# Fitting a helical minibinder to a DUF3850 protein

How can a set of helices grip a surface built from strands and proline-rich loops? Nonpolar side chains gain from leaving water, but any backbone polar group buried with them needs a new hydrogen-bond partner. That is the problem posed by our target, a DUF3850 domain-containing protein from Cytophagales.

Target sequence: MTYQYTAPHASVVLPTPSTHELKVWPACFAAVETGAKPFDVRENDRHFSVGDVLLMREYEPESEQYSGRTTTRWISYILNGGAFGVAAGWCILGFSELPPLPPGINDTRLW

Starting minibinder, 89 residues: SEEEEILEEKKQQLMYIIYVVKIMAEALGQEKARKKAEELLERAANATSNEQLREILKELLELIKKLKKVRSTAPLRYFEGVIEGLLAN

A model of the two together, with the target as the first chain:
């Protein structure tokens, strides 16, 4: 038996994503752009949520300057630390080039 | 009623897409586009008819096209296709 609850006739507002700015070193930035690195490992020092935006800014540590290059990803999955060899207080952020879509957006009877 | 529930679901889907477009406008430093997205969001929240939602869709499509001229990103191309499909119905 599964349990679920719904609020019939209740207005449901989709969660507003938060934006998190990240400094990303050039090699990691390049790997994100090619799709080779669709994740980020970091301390869970902010309240990351699925659907949040990662504004990645390329940062050159030698010159201590931003290059001006940016890319945007959407958090699609979070593995919280404390399991699978990931330390407590850390997390793995899986991300995608596309934001999540509302269910039923392609339903021609709705639209 | 079923009709009111369908309208509300359409409003929520449209408001989400508008909000995503607002985020992308912010990321591109496009203040006029960001403000337009905020206007569309308010209008979607207050919409009471499918005709109003359709007008918002048309304006949102034009906003997306303007943002693509600044930088054609995968989410902008994706939403352009989605909205064009919705308007074709």
């Amino acid at each position: 038996m599964t349990y679920q609850y719904t609020a019939p006739h209740a207005s449901v507002v989709l969660p507003t994503p938060s934006t998190h700015e990240l400094k990303v070193w050039p090699a990691c930035f390049a790997a994100v752009e090619t799709g080779a690195k669709p994740f980020d490992v970091r301390e869970n020092d902010r309240h990351f949520s699925v659907g949040d935006v990662l504004l990645m800014r390329e940062y050159e540590p030698e010159s201590e300057q931003y290059s001006g290059r940016t890319t945007t990803r959407w958090i699609s999955y979070i593995l919280n630390g404390g399991a699978f060899g990931v330390a407590a207080g850390w997390c793995i952020l899986g991300f995608s080039e596309l934001p999540p879509l509302p269910p039923g957006i392609n339903d021609t009877r709705l639209w | 009623s079923e009709e009111e529930e369908i309208l509300e679901e359409k409003k929520q889907q449209l408001m989400y897409i508008i909000y995503v477009v607002k985020i992308m406008a912010e990321a591109l430093g496009q203040e006029k586009a960001r403000k337009k997205a905020e206007e569309l969001l308010e209008r979607a929240a207050n919409a009471t008819s499918n005709e109003q939602l359709r007008e918002i869709l048309k304006e949102l499509l034009e906003l997306i096209k303007k943002l693509k001229k600044v930088r054609s990103t995968a989410p902008l191309r994706y939403f352009e296709g989605v909205i064009e499909g919705l308007l074709a119905n």

Every structure here, and every gain, loss or tie, is computed rather than measured. Each mutant is made from, and compared with, the parent sequence, meaning the best design so far.

## 1. A27I

Problem: What does a larger, branched side chain do at position 27 of binder helix 1?

Solution: A27I ranks far better and enters the parent sequence. The starting design cannot be placed reliably on the target, whereas Ile27 now grazes target strand residues Val53, Leu55 and Thr72. Extra nonpolar surface may help seat the helix, though such light contact hardly explains so large a gain.

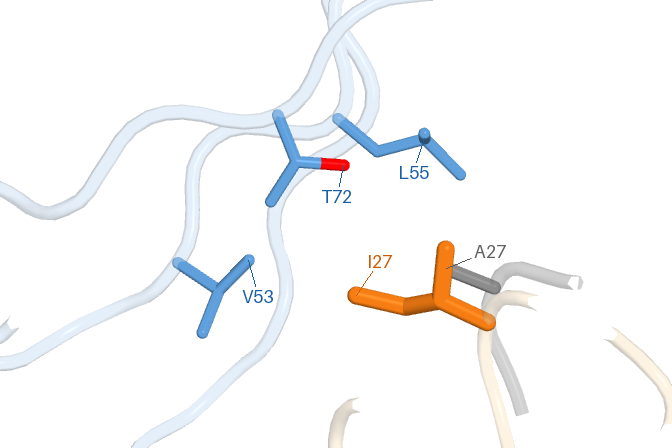
A27I, with the old side chain gray, the new one orange, and target Val53, Leu55 and Thr72 blue. The close-ups each come from a single predicted structure, whose polar contacts are dashed; the text goes by what most predictions agree on, which may be fewer bonds.

## 2. Q13H+Y16F

Problem: What if helix 1 gains an imidazole ring and gives up a hydroxyl?

Solution: Q13H+Y16F is predicted to strengthen binding, and both replacements are kept. Binder Gln13 hydrogen-bonds to the target backbone at Gly104; His13 bonds at Pro103 instead and rests against Gly104 and Ile105. Binder Phe16 loses tyrosine's bond to the target's Pro100 backbone but adds Pro99 and Leu101 to its existing partners, Pro102 and Ile105. A nonpolar ring plausibly suits this loop, although neither replacement can be credited separately.

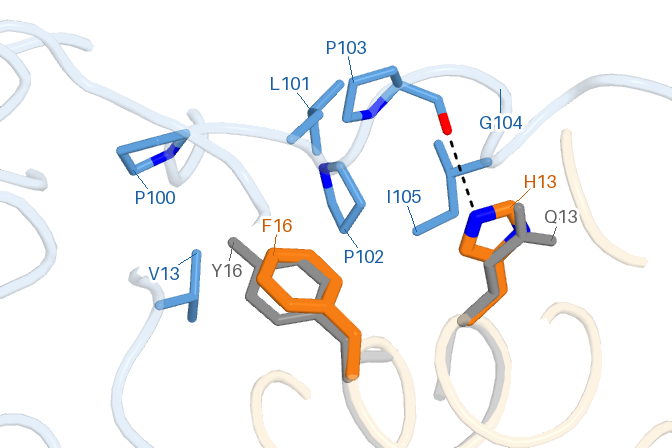
Q13H+Y16F beside the target loop from Pro100 to Ile105.

## 3. R71K

Problem: Does it matter which positive side chain occupies binder loop position 71?

Solution: R71K ranks about the same and is not adopted. Arginine hydrogen-bonds to both backbone and side chain of target Thr70, while lysine keeps only the backbone bond, suggesting that the other contributes little.

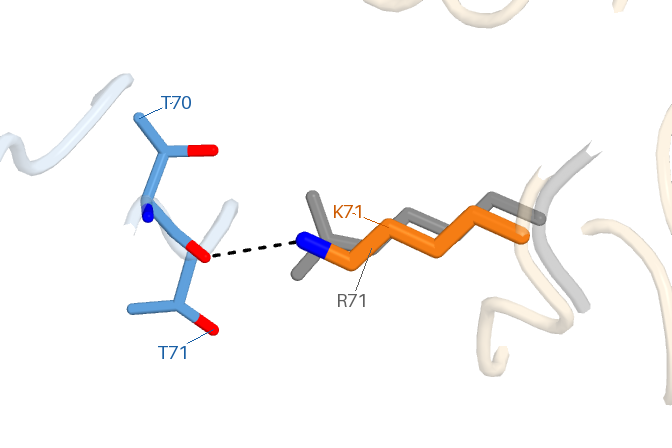
R71K with target Thr70 and Thr71.

## 4. I6F

Problem: How does an aromatic ring fare near the start of helix 1?

Solution: I6F leaves predicted affinity essentially unchanged, so isoleucine stays. Binder Phe6 sits against target Leu110, which Ile6 only brushes, but binder Glu9 loses its contact with that leucine. The two effects may cancel.

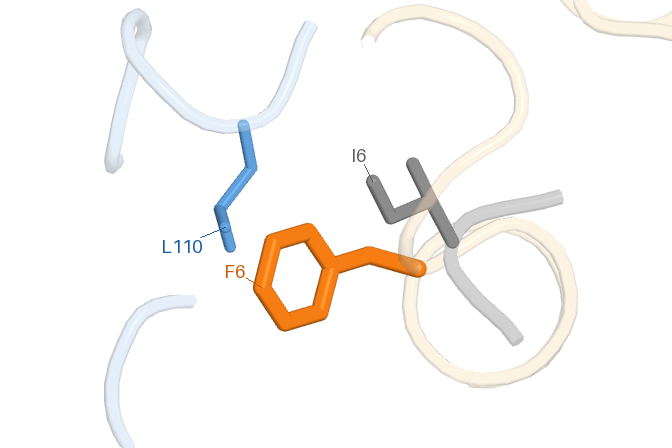
I6F next to target Leu110.

## 5. E9T

Problem: One turn along, what happens when charged glutamate becomes short, neutral threonine?

Solution: Predicted affinity increases with E9T, which is carried forward. Threonine touches target Leu110 more lightly than glutamate does, while binder Asn89 gains contact with target Thr108. Removing charge beside a leucine may help, but the contacts offer no clear explanation.

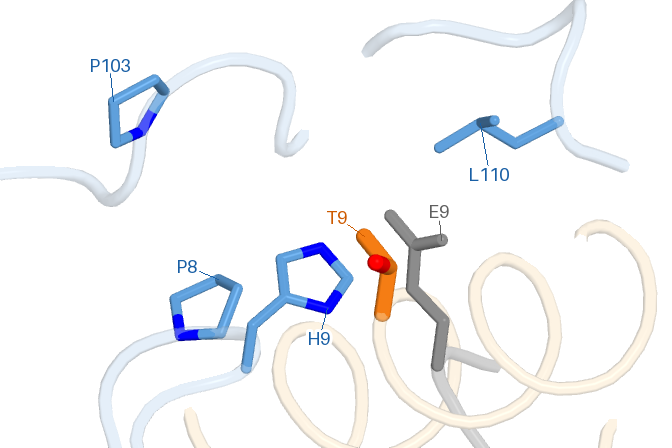
E9T among target Pro8, His9, Pro103 and Leu110.

## 6. P75F

Problem: What follows when a proline in helix 4 becomes phenylalanine?

Solution: P75F is predicted to destabilize the complex greatly, and proline remains. Binder Pro75 lies against target Leu98; Phe75 reaches Pro99 too, and binder Tyr78 gains a hydrogen bond to target Asn106. These added contacts do not explain the loss. Proline's compactness or backbone restraint may be what matters.

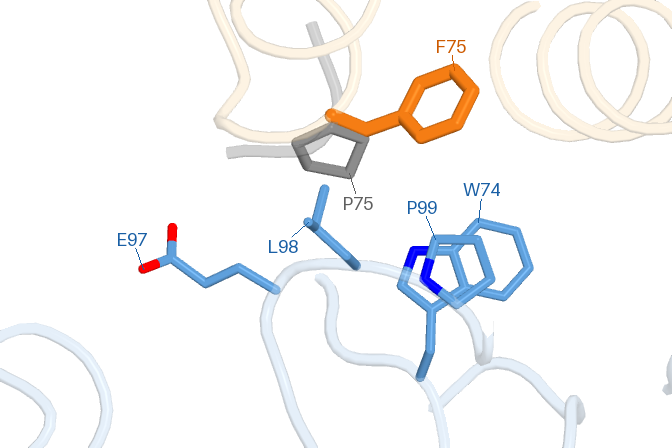
P75F with target Trp74, Glu97, Leu98 and Pro99.

## 7. Y19N+L86I

Problem: Suppose a helix 1 tyrosine shrinks to asparagine while a helix 4 leucine becomes its isomer. What would you expect?

Solution: Y19N+L86I ranks better and becomes the parent sequence. Binder Tyr19 leans on target Tyr3, Thr16 and Pro17, whereas Asn19 merely skims the latter two. Binder Ile86 retains leucine's contacts with target Thr108 and Trp111. Elsewhere, binder Ile6 and Phe79 settle against target Leu110 and Ile105, respectively. The binder may sit better overall, through either replacement or both.

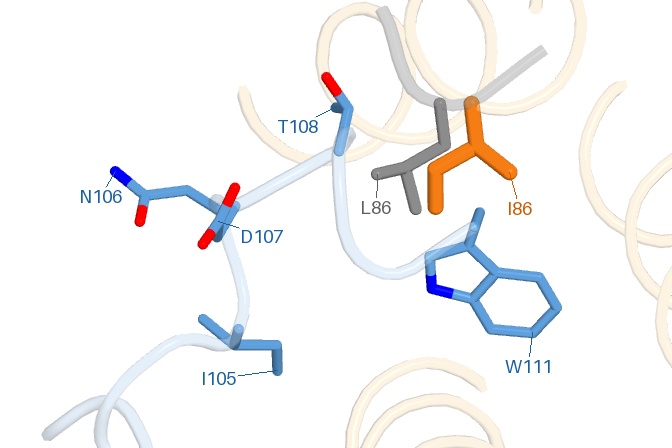
L86I near target Ile105, Asn106, Thr108 and Trp111.

## 8. F16Q+L53V

Problem: What comes of an amide at position 16, together with a shorter side chain in helix 3?

Solution: F16Q+L53V is predicted to weaken binding sharply and is dropped. Where binder Phe16 covers target Pro99, Leu101, Pro102 and Ile105, Gln16 retains only Pro102. Binder Val53 still meets target Trp111, but binder Ile6 and Lys10 let go of target Leu110. Losing the ring is the likelier cause, though the pairing prevents a firm assignment.

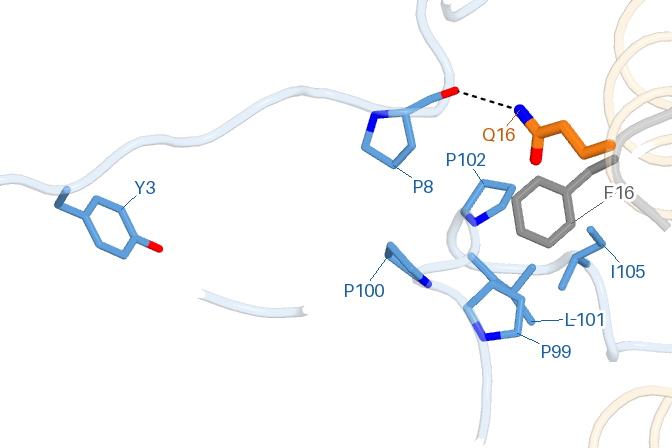
F16Q facing target Pro99, Leu101, Pro102 and Ile105.

## 9. Q12M

Problem: How does flexible, nonpolar methionine compare with glutamine at position 12 of helix 1?

Solution: Q12M ties with the parent sequence and is set aside. The side chain exchanges target Tyr5 for Ala7 and Pro8, apparently an even trade.

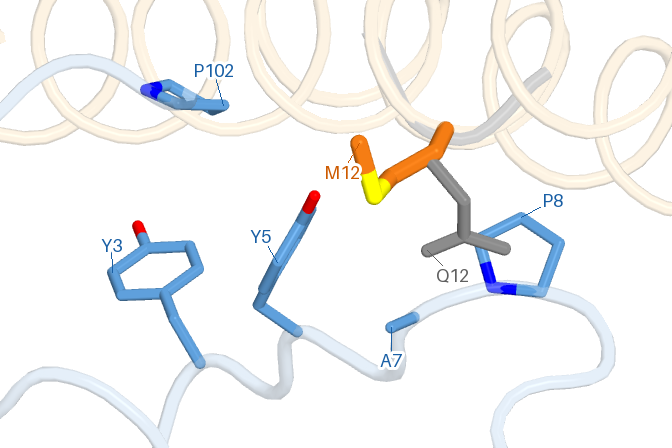
Q12M with target Tyr5, Ala7 and Pro8.

## 10. Q52E+R71K

Problem: What if lysine at position 71 comes with a new negative charge in helix 3?

Solution: Predicted affinity holds steady with Q52E+R71K, and neither replacement is retained. Binder position 52 has no lasting target contact in either form, and here Lys71 reproduces arginine's hydrogen bonds to target Thr70.

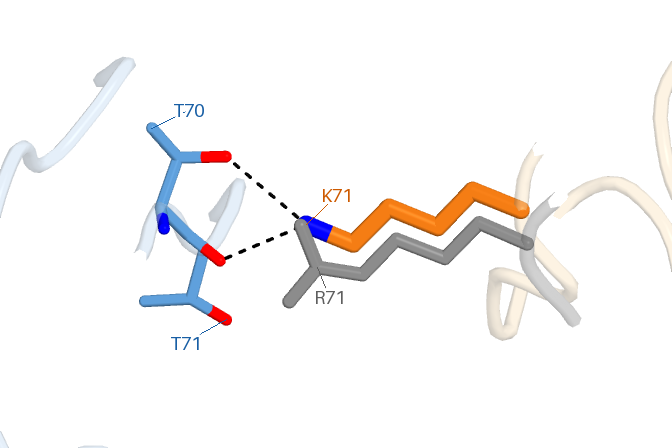
R71K alongside target Thr70 and Thr71.

## 11. H13I+I27T

Problem: How does helix 1 respond when position 13 turns nonpolar and position 27 turns polar?

Solution: H13I+I27T ranks worse, so the parent sequence stands. Binder Ile13 touches target Gly104, Ile105 and Trp111, but its side chain cannot supply histidine's hydrogen bond to the Pro103 backbone. Binder Thr27 still meets target Leu55, while binder Ile23 shifts from target Pro17 and Trp74 to Val53. The missing bond, a hydroxyl beside nonpolar strand residues, or both could be responsible.

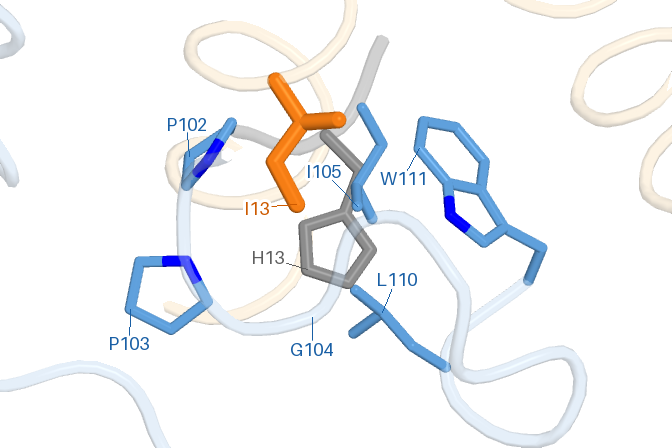
H13I with target Pro103, Gly104, Ile105 and Trp111.

## 12. N50P+R71K

Problem: What does a proline in helix 3 do when paired with lysine at position 71?

Solution: N50P+R71K makes no appreciable difference to predicted binding and is not kept. Binder Asn50 only glances off target Trp111, and Pro50 has no persistent partner, so there is probably little to lose. Binder Lys71 again bonds to target Thr70 as arginine does.

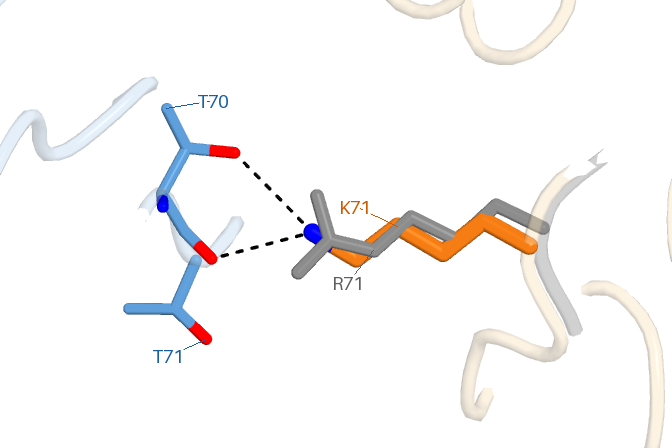
R71K beside target Thr70 and Thr71.

## 13. I23W

Problem: What happens with the largest side chain at position 23 of helix 1?

Solution: Predicted affinity decreases steeply with I23W, and isoleucine stays. Binder Ile23 contacts target Pro17 and Trp74; tryptophan keeps Pro17 but trades Trp74 for Tyr3. Target Trp74 also loses binder Val20 and meets binder Met24 instead. The indole seems too bulky to preserve the original fit.

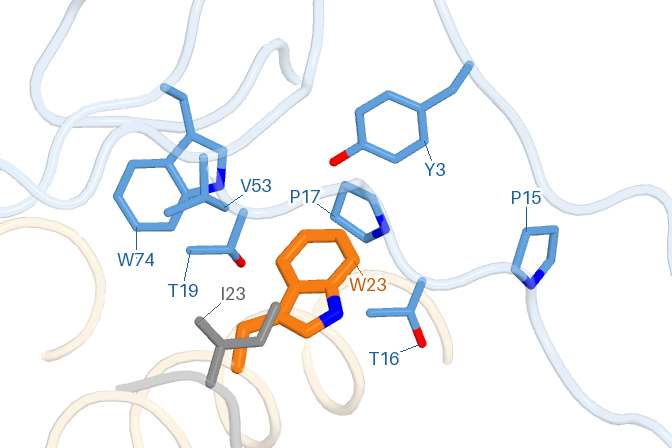
I23W among target Tyr3, Pro17, Val53 and Trp74.

## 14. K10W+N89Q

Problem: What about an indole in place of a helix 1 lysine, plus a longer amide at the binder's C-terminus?

Solution: K10W+N89Q is predicted to destabilize the complex and is discarded. Binder Trp10 preserves lysine's contacts with target Leu110 and Trp111, including the bond to the Leu110 backbone. Binder Gln89 touches target Thr108 without asparagine's hydrogen bond to its backbone, and binder Ile6 leaves target Leu110. Either replacement could carry the cost.

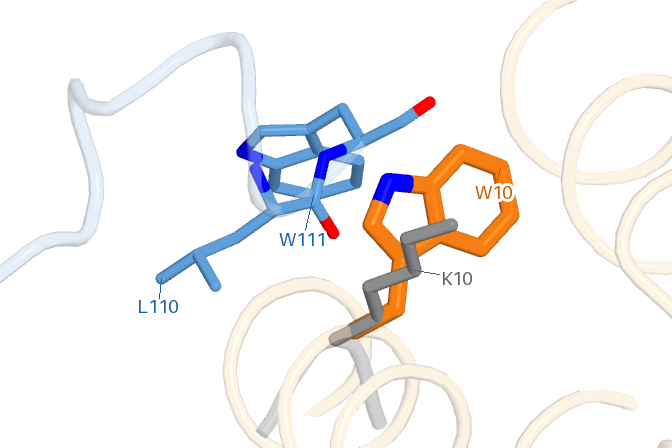
K10W with target Leu110 and Trp111.

## 15. E38I

Problem: Does exchanging an acid for a hydrocarbon in helix 2 matter?

Solution: E38I ranks level with the parent sequence, which is unchanged. Neither side chain engages the target consistently, which probably explains the tie.

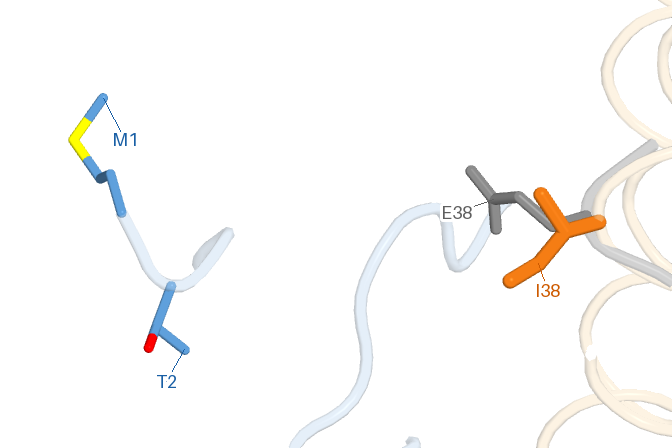
E38I with target Met1 and Thr2.

## 16. M15I+I17L

Problem: How do two conservative nonpolar replacements in helix 1 fare?

Solution: M15I+I17L is predicted to weaken binding and is not adopted. Binder position 15 has no stable target contact before or after, and Leu17, like Ile17, touches target Ile105. However, binder Phe79 moves from target Ile105 to Pro99, and binder Asn89 loses its bond to the target's Thr108 backbone. Altered packing within the binder may be reaching the interface indirectly.

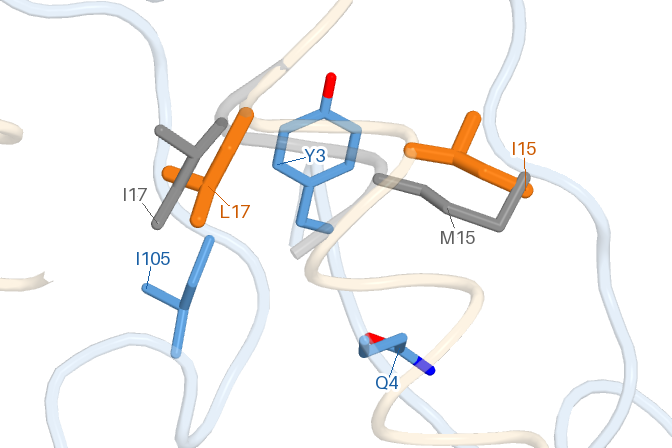
M15I+I17L with target Tyr3, Gln4 and Ile105.

## What this target wants from a binder

The best design carries E9T+Q13H+Y16F+Y19N+A27I+L86I. It ranks far better than the start, and its interface is predicted with confidence.

Final sequence: SEEEEILETKKQHLMFIINVVKIMAEILGQEKARKKAEELLERAANATSNEQLREILKELLELIKKLKKVRSTAPLRYFEGVIEGILAN

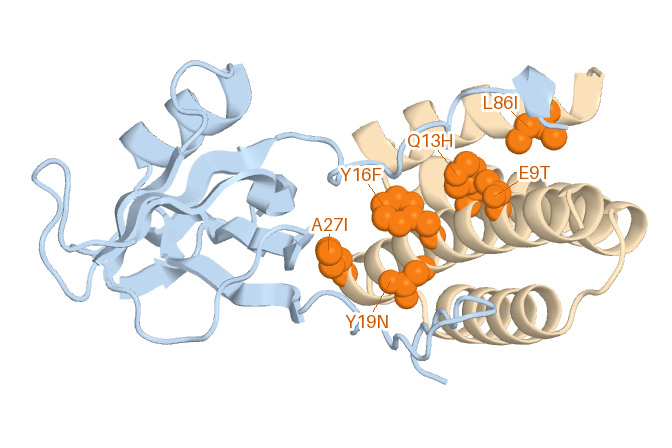
The whole final complex, with the target pale blue, the binder pale orange and side chains that differ from the start as orange spheres.

The predictions favor a largely nonpolar grip on the target's C-terminal stretch, from Leu98 to Trp111. Binder Phe16 lays an aromatic ring on the proline-rich loop, supported by Ile17, Tyr78, Phe79 and compact Pro75. Binder Leu53, Leu57 and Ile86 present aliphatic surfaces to target Trp111. Against the target's strands, medium-sized branched side chains are favored: binder Val20 and Ile23 on target Trp74, and binder Ile27 on target Leu55.

Binder Lys10, His13, Arg71 and Asn89 add hydrogen bonds to the target backbone, with lysine serving about equally at 71. Small, neutral polar residues suit binder positions 9 and 19, although Asn19 is tested only in a pair.

The predictions argue against bulky aromatics at binder positions 23 and 75. Less certainly, because the evidence comes from paired replacements, they also disfavor removing the ring at 16, giving up the hydrogen bonds at 13 and 89, or reshaping 15 and 17. Throughout, they favor a good fit over simply adding contacts.